Substitutions in a minibinder against Bacillus cereus uridine kinase

Target, uridine kinase from Bacillus cereus: MEYKGYKNLKEIEENILEGYADTSKASKHFLVGVSGIDASGKSTFASHLRENLLKKDIPCLIISGDDFFFKRKVRYANPDGVIGYYKESCDYKKLFELLLLPLKQSCNVFHRNLQIVDWKTDKYIQIEYALEKPTVVIVEGVFLFKKEHLEVFDYKIWMALSFRQGVKRAMKRERDILHYGSKQKVKERYLNRLYRAQLLHLKIDEPYSRCHAITNSSLKGDVVYD

Starting binder: MTKEEAKKELKMYFYWFLFGTGGPIKQYRYMPFLEKFLSAMADEILKENPDLDEEQAVSAAFNLAAELDDEDYKEIRRRMR

The predicted pose of the binder on its target:
């Protein structure tokens, strides 16, 4: 079966370079969204993309959505943990209204200092965003493609991964094991909260059909079946 | 379709999305069927609980689908044989 919307890394780079050529003529930044389910390889793909763009002398910055989670008191306040994760975990006002929209509207130079939460320590820290020239800005994170946020991105990428494969990856990740306590608890957390929220996102926002490209990270044993 | 029919089908697709073999293309191909049964369940939940919004109703439908008992597993295995 032909996999509609699939693009490999090279095709995605070509599309980004074409779009960047247009926005840079207007002294504008080019915003790329990379989203998908938890453990789908968003951060790894963003890093490979940035590395390749830098080799072509294209300025590139990565913004992690993980930097915009609320403190735990807020993130876990909802007794329905699925709703809490989907609706109340990320400070979308800070990410989209205070950072991404001003960045999209800026020309050449952009500077912002923001107070964010280090989700690992649950403490406030300061982060600086500084751009001196037209830049490809890659934003990677979960739930980026909610209906109301789609238009901020000039190019949208969905990292395709099955839930089963995502759980397998998560159970092998040392940081997830340490964070949740065991491989079994990682599996339970992913299946009972994280991926239920992802299914909610898929139903409500239909992010799969709203992207310019669907891809996967080039991983050993990566399976794209029919 | 009836609420019980929708619940049964939703349990099948929910299980398949979480535990089924295959890649993400198969998952996306069957998304419209998941959405059909999910919408049917969410609509019934909203009728019974008008204070809920759409996201709450959809989440509640998934919670019902996630409550798999031995009879659910027997039916799942029968259909996936």
């Amino acid at each position: 079966m032909e996999y509609k919307g699939y693009k490999n890394l090279k095709e995605i780079e070509e599309n980004i370079l074409e779009g960047y050529a247009d926005t840079s003529k207007a002294s504008k930044h080019f915003l790329v969204g990379v989203s998908g389910i938890d453990a789908s390889g968003k951060s790894t793909f963003a890093s490979h993309l940035r590395e390749n763009l830098l080799k072509k002398d294209i300025p590139c910055l990565i913004i992690s959505g993980d930097d915009f989670f609320f403190k735990r008191k807020v993130r876990y306040a909802n007794p329905d943990g699925v709703i809490g994760y989907y609706k109340e975990s990320c400070d979308y006002k800070k990410l989209f209204e205070l950072l991404l929209l001003p960045l999209k509207q800026s020309c050449n130079v952009f500077h912002r200092n923001l107070q964010i939460v280090d989700w690992k320590t649950d403490k406030y820290i300061q982060i600086e965003y500084a751009l001196e020239k037209p830049t490809v800005v890659i934003v990677e994170g979960v739930f980026l493609f909610k209906k109301e946020h789609l238009e901020v991105f000039d190019y949208k990428i969905w990292m395709a991964l099955s839930f089963r494969q995502g759980v397998k990856r998560a159970m092998k990740r040392e940081r997830d094991i340490l964070h949740y306590g065991s491989k079994q608890k990682v599996k339970e957390r992913y299946l009972n909260r994280l991926y239920r929220a992802q299914l909610l996102h898929l139903k409500i926002d239909e992010p799969y059909s709203r992207c310019h490209a669907i891809t996967n990270s080039s991983l050993k044993g990566d399976v794209v079946y029919d | 379709m009836t609420k019980e029919e929708a619940k049964k089908e939703l349990k099948m697709y929910f299980y398949w999305f979480l535990f089924g073999t295959g890649g993400p293309i198969k998952q996306y191909r069957y998304m419209p069927f998941l959405e059909k049964f999910l919408s049917a369940m969410a609509d019934e939940i909203l009728k019974e609980n008008p204070d809920l919004d759409e996201e709450q109703a959809v989440s509640a439908a998934f919670n019902l689908a996630a409550e798999l008992d031995d009879e659910d597993y027997k039916e799942i295995r029968r259909r996936m044989r």

All structures and binding changes here come from computed predictions of each variant's interface, not from measurements.

1. Q: The starting design is the first reference. Its Glu55, in helix 3, lies against target Tyr86, Lys87, Leu200 and Ile204. Is E55D worth pursuing for binding?

A: No, it is predicted to bind worse, and the variant cannot be placed reliably on the target. Aspartate keeps the charge but has one less methylene, so it probably offers these largely nonpolar neighbours less to rest against.

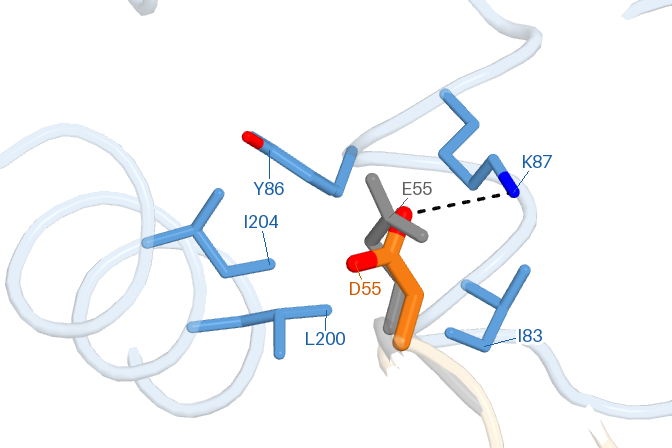
E55D, with the old side chain in gray, the new one in orange, and target Ile83, Tyr86, Lys87, Leu200 and Ile204 in blue. Throughout, dashed lines are the polar contacts of just the one model drawn; some don't hold up in repeat predictions, and the text doesn't count them.

2. Q: Binder Val58, in helix 3, sits against target Leu200 and Lys203. Is binding gained or reduced with V58L?

A: Predicted binding is sharply reduced, and no dependable bound arrangement emerges. Both residues are hydrophobic, so shape is the likely issue: the longer leucine may not fit where compact valine does.

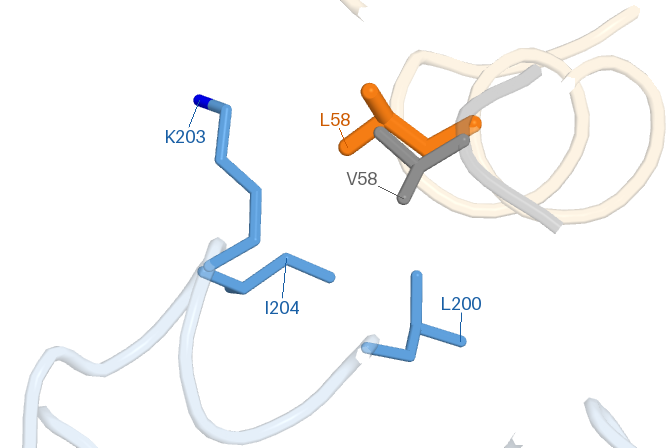
V58L beside target Leu200, Lys203 and Ile204.

3. Q: Binder Phe62, in helix 3, contacts target Leu199. True or false: compared with the reference, F62W changes binding very little.

A: False; modelled binding deteriorates greatly. The binder's position becomes too uncertain to assign contacts, but the larger indole ring plausibly crowds the target helix bearing Leu199.

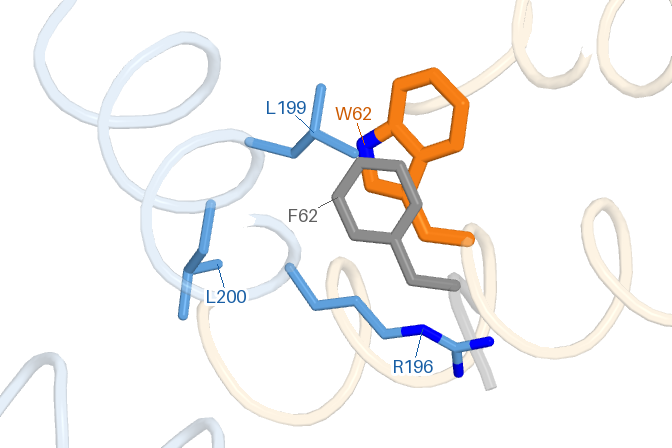
F62W with target Arg196, Leu199 and Leu200.

4. Q: Binder Met31, in helix 2, rests on target Leu202. What is the expected binding outcome of M31K?

A: Probably diminished binding, with no trustworthy model of the complex. Lysine is long and flexible like methionine, but its charged tip is likely a poor partner for leucine.

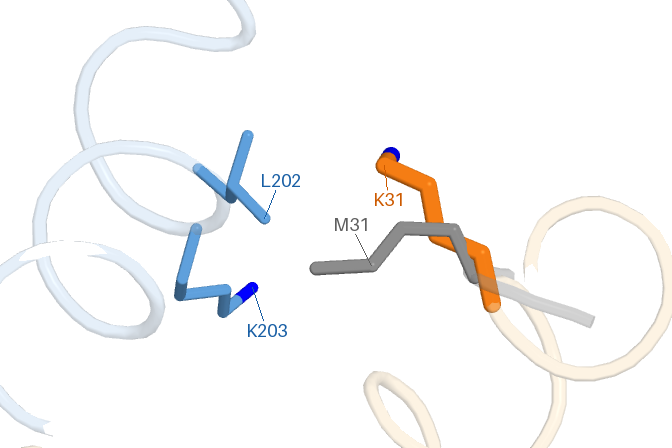
M31K near target Leu202 and Lys203.

5. Q: Binder Ile25, in helix 2, touches target Tyr3. Is the I25L variant worth pursuing?

A: Not for binding, which is predicted to stay about the same. Leucine keeps the Tyr3 contact and also reaches target Val224 and Tyr225. The site seems to accept either isomer, and added contacts need not bring a benefit. The reference keeps Ile25.

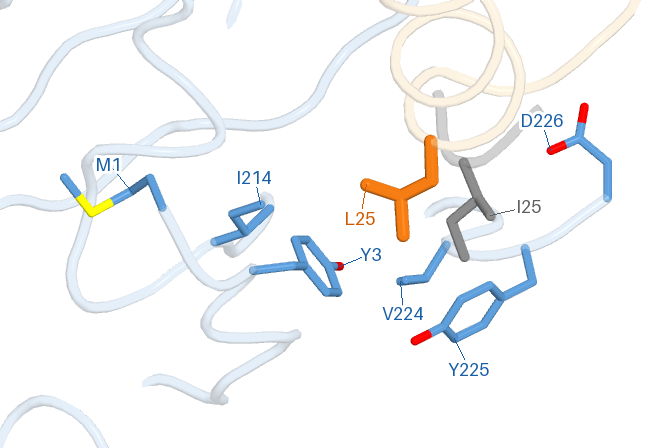
I25L among target residues including Tyr3, Val224 and Tyr225.

6. Q: Binder Thr21, in a loop, only grazes target Arg164. Is binding gained or reduced with T21K?

A: Neither; the prediction is essentially unchanged, and Thr21 stays. Lysine also just brushes Arg164, probably leaving its charge in solvent. Elsewhere, binder Phe17 gains target Leu202 while binder Leu18 loses target Leu191.

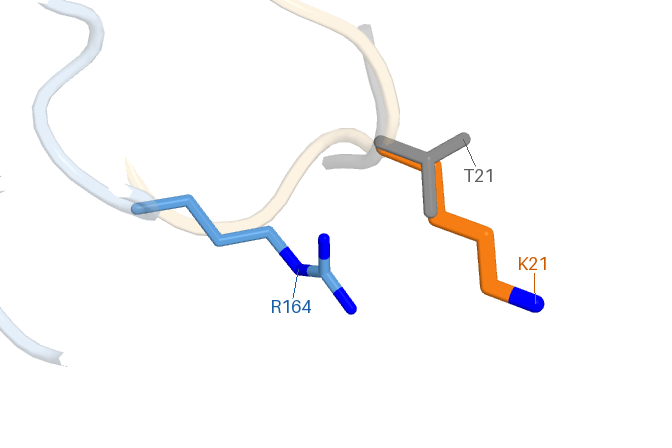
T21K next to target Arg164.

7. Q: Binder Glu55 in helix 3 still meets target Tyr86, Lys87, Leu200 and Ile204. True or false: E55I changes binding very little.

A: False; predicted binding improves greatly, and this variant becomes the reference. Ile55 contacts target Ile83, Tyr86, Lys87 and Ile204, and binder Phe62 picks up target Leu200. The gain comes although binder Asp53 loses its salt bridge to target Lys87, and binder Lys26 and Tyr28 part from target Asp226 and Trp158, respectively. Together with step 1, this suggests that the patch prefers a hydrophobic side chain to an acid, even with a lysine nearby.

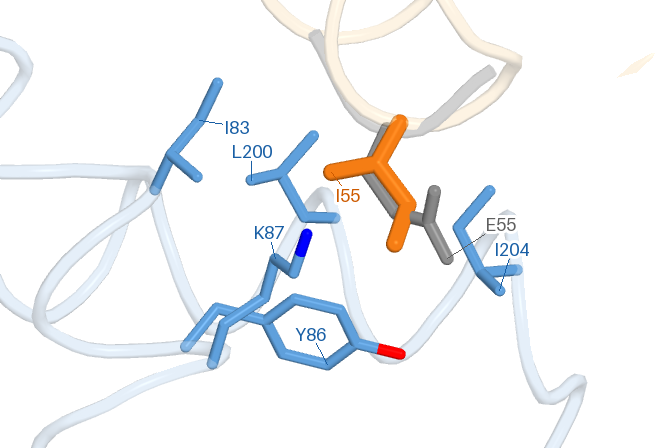
E55I with target Ile83, Tyr86, Lys87, Leu200 and Ile204.

8. Q: In the new reference, Tyr28 of helix 2 lies against target Met1, Tyr3 and Tyr208. What is the expected outcome of Y28E?

A: Probably much weaker binding. No reliable placement is found, so the cause can only be inferred: a carboxylate would give up water among these methionine and aromatic side chains and get little in return.

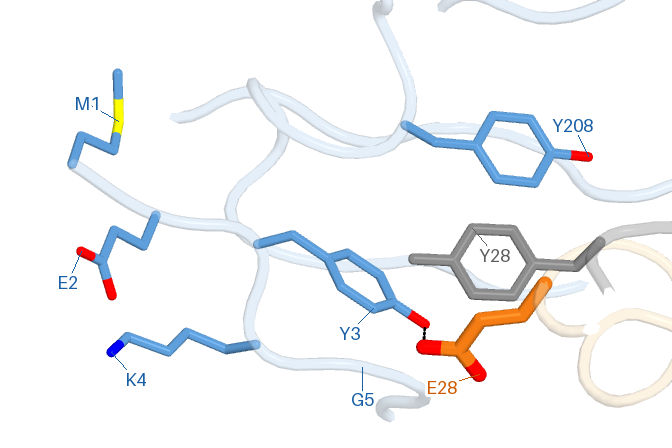
Y28E near target residues including Met1, Tyr3 and Tyr208.

9. Q: Binder Leu18, in helix 1, contacts target Phe163, Leu191 and Leu199. Is L18A worth pursuing?

A: No, it is predicted to bind far worse. Alanine still touches Phe163 and forms a backbone-to-backbone hydrogen bond with target Arg164, but reaches neither leucine. Other contacts shift too, including loss of binder Gln27's hydrogen bond to the target Phe163 backbone. Leucine's bulk is probably needed to cover this hydrophobic patch.

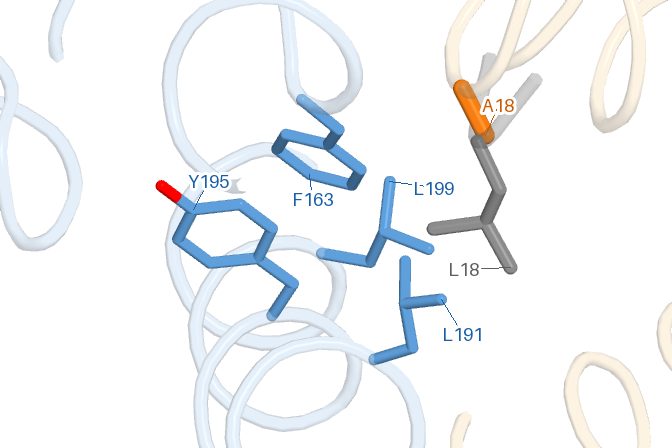
L18A facing target Phe163, Leu191, Tyr195 and Leu199.

10. Q: Binder Pro32, in helix 2, touches target Met1. Is binding gained or reduced with P32M?

A: Greatly reduced, according to the prediction. Met32 finds no consistent partner and binder Tyr28 loses target Tyr3, although binder Asp53 regains its salt bridge to target Lys87. These changes hardly explain so large a drop; proline may give helix 2 a local shape that positions its neighbours.

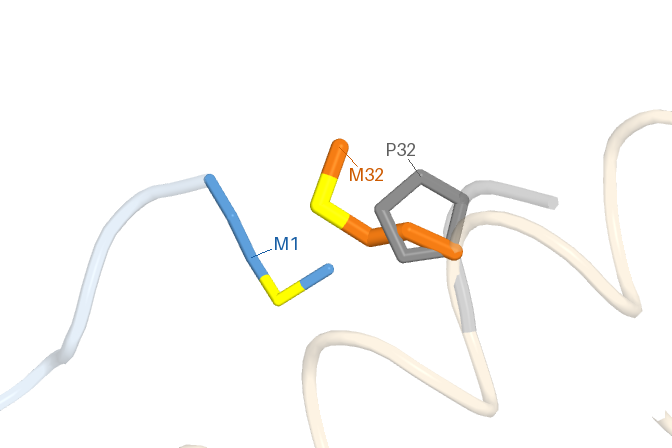
P32M beside target Met1.

11. Q: Binder Glu35, in helix 2, rests against target Lys203 and lies close to target Glu206. True or false: E35N changes binding very little.

A: False; computed binding improves, and the reference is now E55I/E35N. Asparagine keeps the Lys203 contact, though binder Gln27 loses its hydrogen bond to the target Phe163 backbone. The neutral amide likely helps by removing repulsion from Glu206.

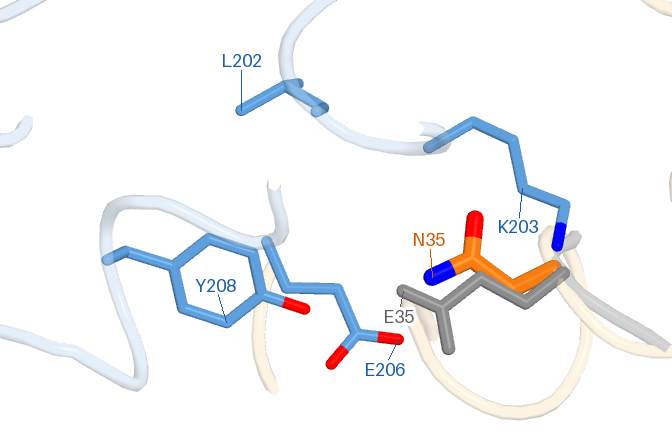
E35N with target Leu202, Lys203, Glu206 and Tyr208.

12. Q: Binder Tyr28 in helix 2 now contacts target Tyr3 and Trp158, with a hydrogen bond to the latter. What is the expected outcome of Y28M?

A: Probably improved binding, and the substitution joins the reference. Met28 nestles against target Tyr3, Tyr208 and Ile214, and binder Gln27 recovers its hydrogen bond to target Phe163. Given step 8, the site appears to favor nonpolar contact, which flexible methionine can supply without a ring or hydroxyl.

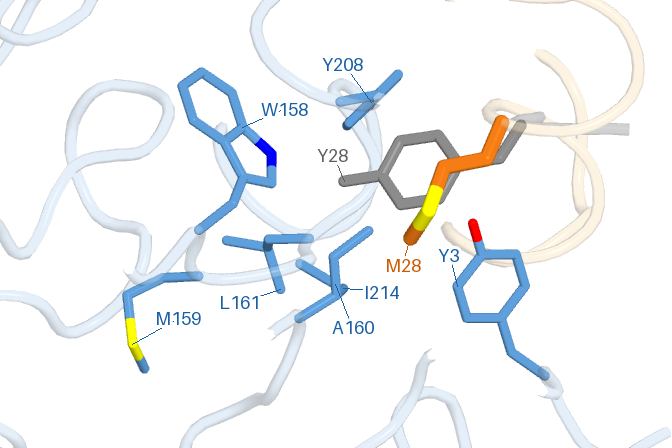
Y28M among target residues including Tyr3, Trp158, Tyr208 and Ile214.

13. Q: Binder Phe19, in helix 1, leans on target Leu191. Is F19H worth pursuing?

A: Not for binding; the prediction is about level, so Phe19 stays. Histidine only skims target Arg164 and Leu191, while binder Leu18 loses target Phe163 and binder Ser59 loses target Leu200. Tolerance of a smaller, more polar ring suggests that Phe19 contributes little.

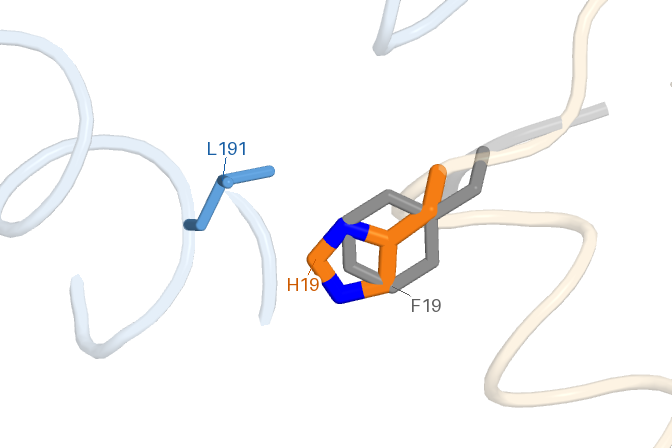
F19H next to target Leu191.

14. Q: Binder Arg29, in helix 2, contacts target Met1. Is binding gained or reduced with R29H?

A: Neither; modelled binding is much the same, and Arg29 is retained. Histidine makes no lasting target contact, while binder Ile25 gains a contact with target Val224 and a backbone hydrogen bond to target Asp226. Either the Met1 contact matters little or these gains offset its loss.

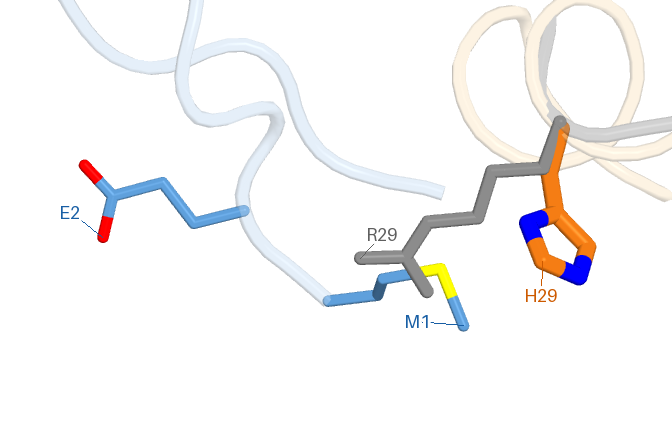
R29H near target Met1 and Glu2.

15. Q: Binder Gln27, in helix 2, touches target Phe163 and hydrogen-bonds to its backbone. True or false: Q27Y changes binding very little.

A: False; predicted binding deteriorates. Tyrosine rests on target Ser162 and makes neither interaction with Phe163. Its rigid ring probably cannot present a polar group to the backbone as glutamine's slender side chain does.

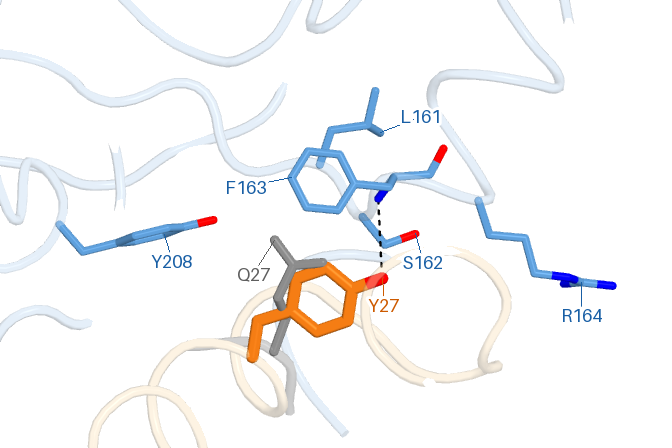
Q27Y alongside target residues including Ser162, Phe163 and Arg164.

16. Q: Binder Phe62 in helix 3 now contacts target Leu199 and Leu200. What is the expected outcome of F62L?

A: Probably improved binding, making this variant the reference. Leu62 keeps both contacts. Binder Ile55 gains target Leu200, and binder Ser59 trades its Leu200 contact for a hydrogen bond to target Asp80, while binder Phe14 loses target Arg196. Read with step 3, this suggests limited room, where a smaller hydrophobic residue lets helix 3 settle better.

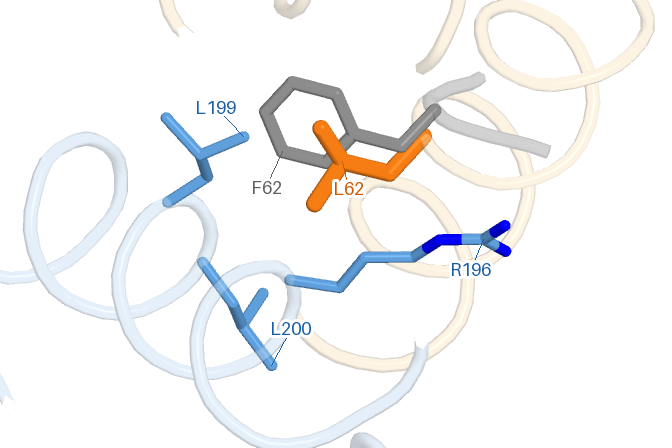
F62L with target Arg196, Leu199 and Leu200.

The best design overall, Y28M/E35N/E55I/F62L, is predicted to bind far better than the starting binder, with a confidently modelled interface.

Final binder: MTKEEAKKELKMYFYWFLFGTGGPIKQMRYMPFLNKFLSAMADEILKENPDLDEIQAVSAALNLAAELDDEDYKEIRRRMR

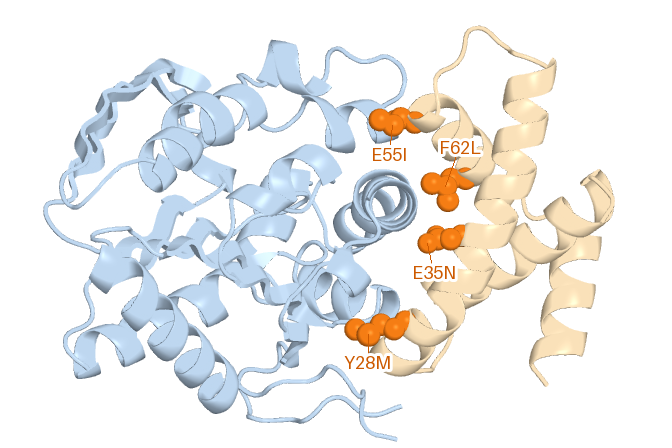
The whole final complex, with the target in pale blue, the binder in pale orange and the side chains that differ from the start as orange spheres.

Against this target, the predictions favor hydrophobic side chains of well-matched size. In binder helix 3, isoleucine at 55 gives the largest gain, covering target Ile83, Tyr86 and Ile204. Compact valine at 58 and leucine at 62 suit the surface around target Leu199 and Leu200. In helix 1, Leu18 spans target Phe163, Leu191 and Leu199. In helix 2, Met28 meets target Tyr3, Tyr208 and Ile214, Met31 covers target Leu202, and Pro32 is worth keeping, perhaps for its shape.

Among polar binder residues, the predictions favor glutamine at 27, which bonds to the target Phe163 backbone, and neutral asparagine at 35, beside target Lys203. Binder positions 19, 21, 25 and 29 each tolerate the one substitution tried, without benefit. The predictions disfavor acids at 28, 35 and 55, lysine at 31, extra bulk at 27, 58 and 62, and trimming Leu18 to alanine.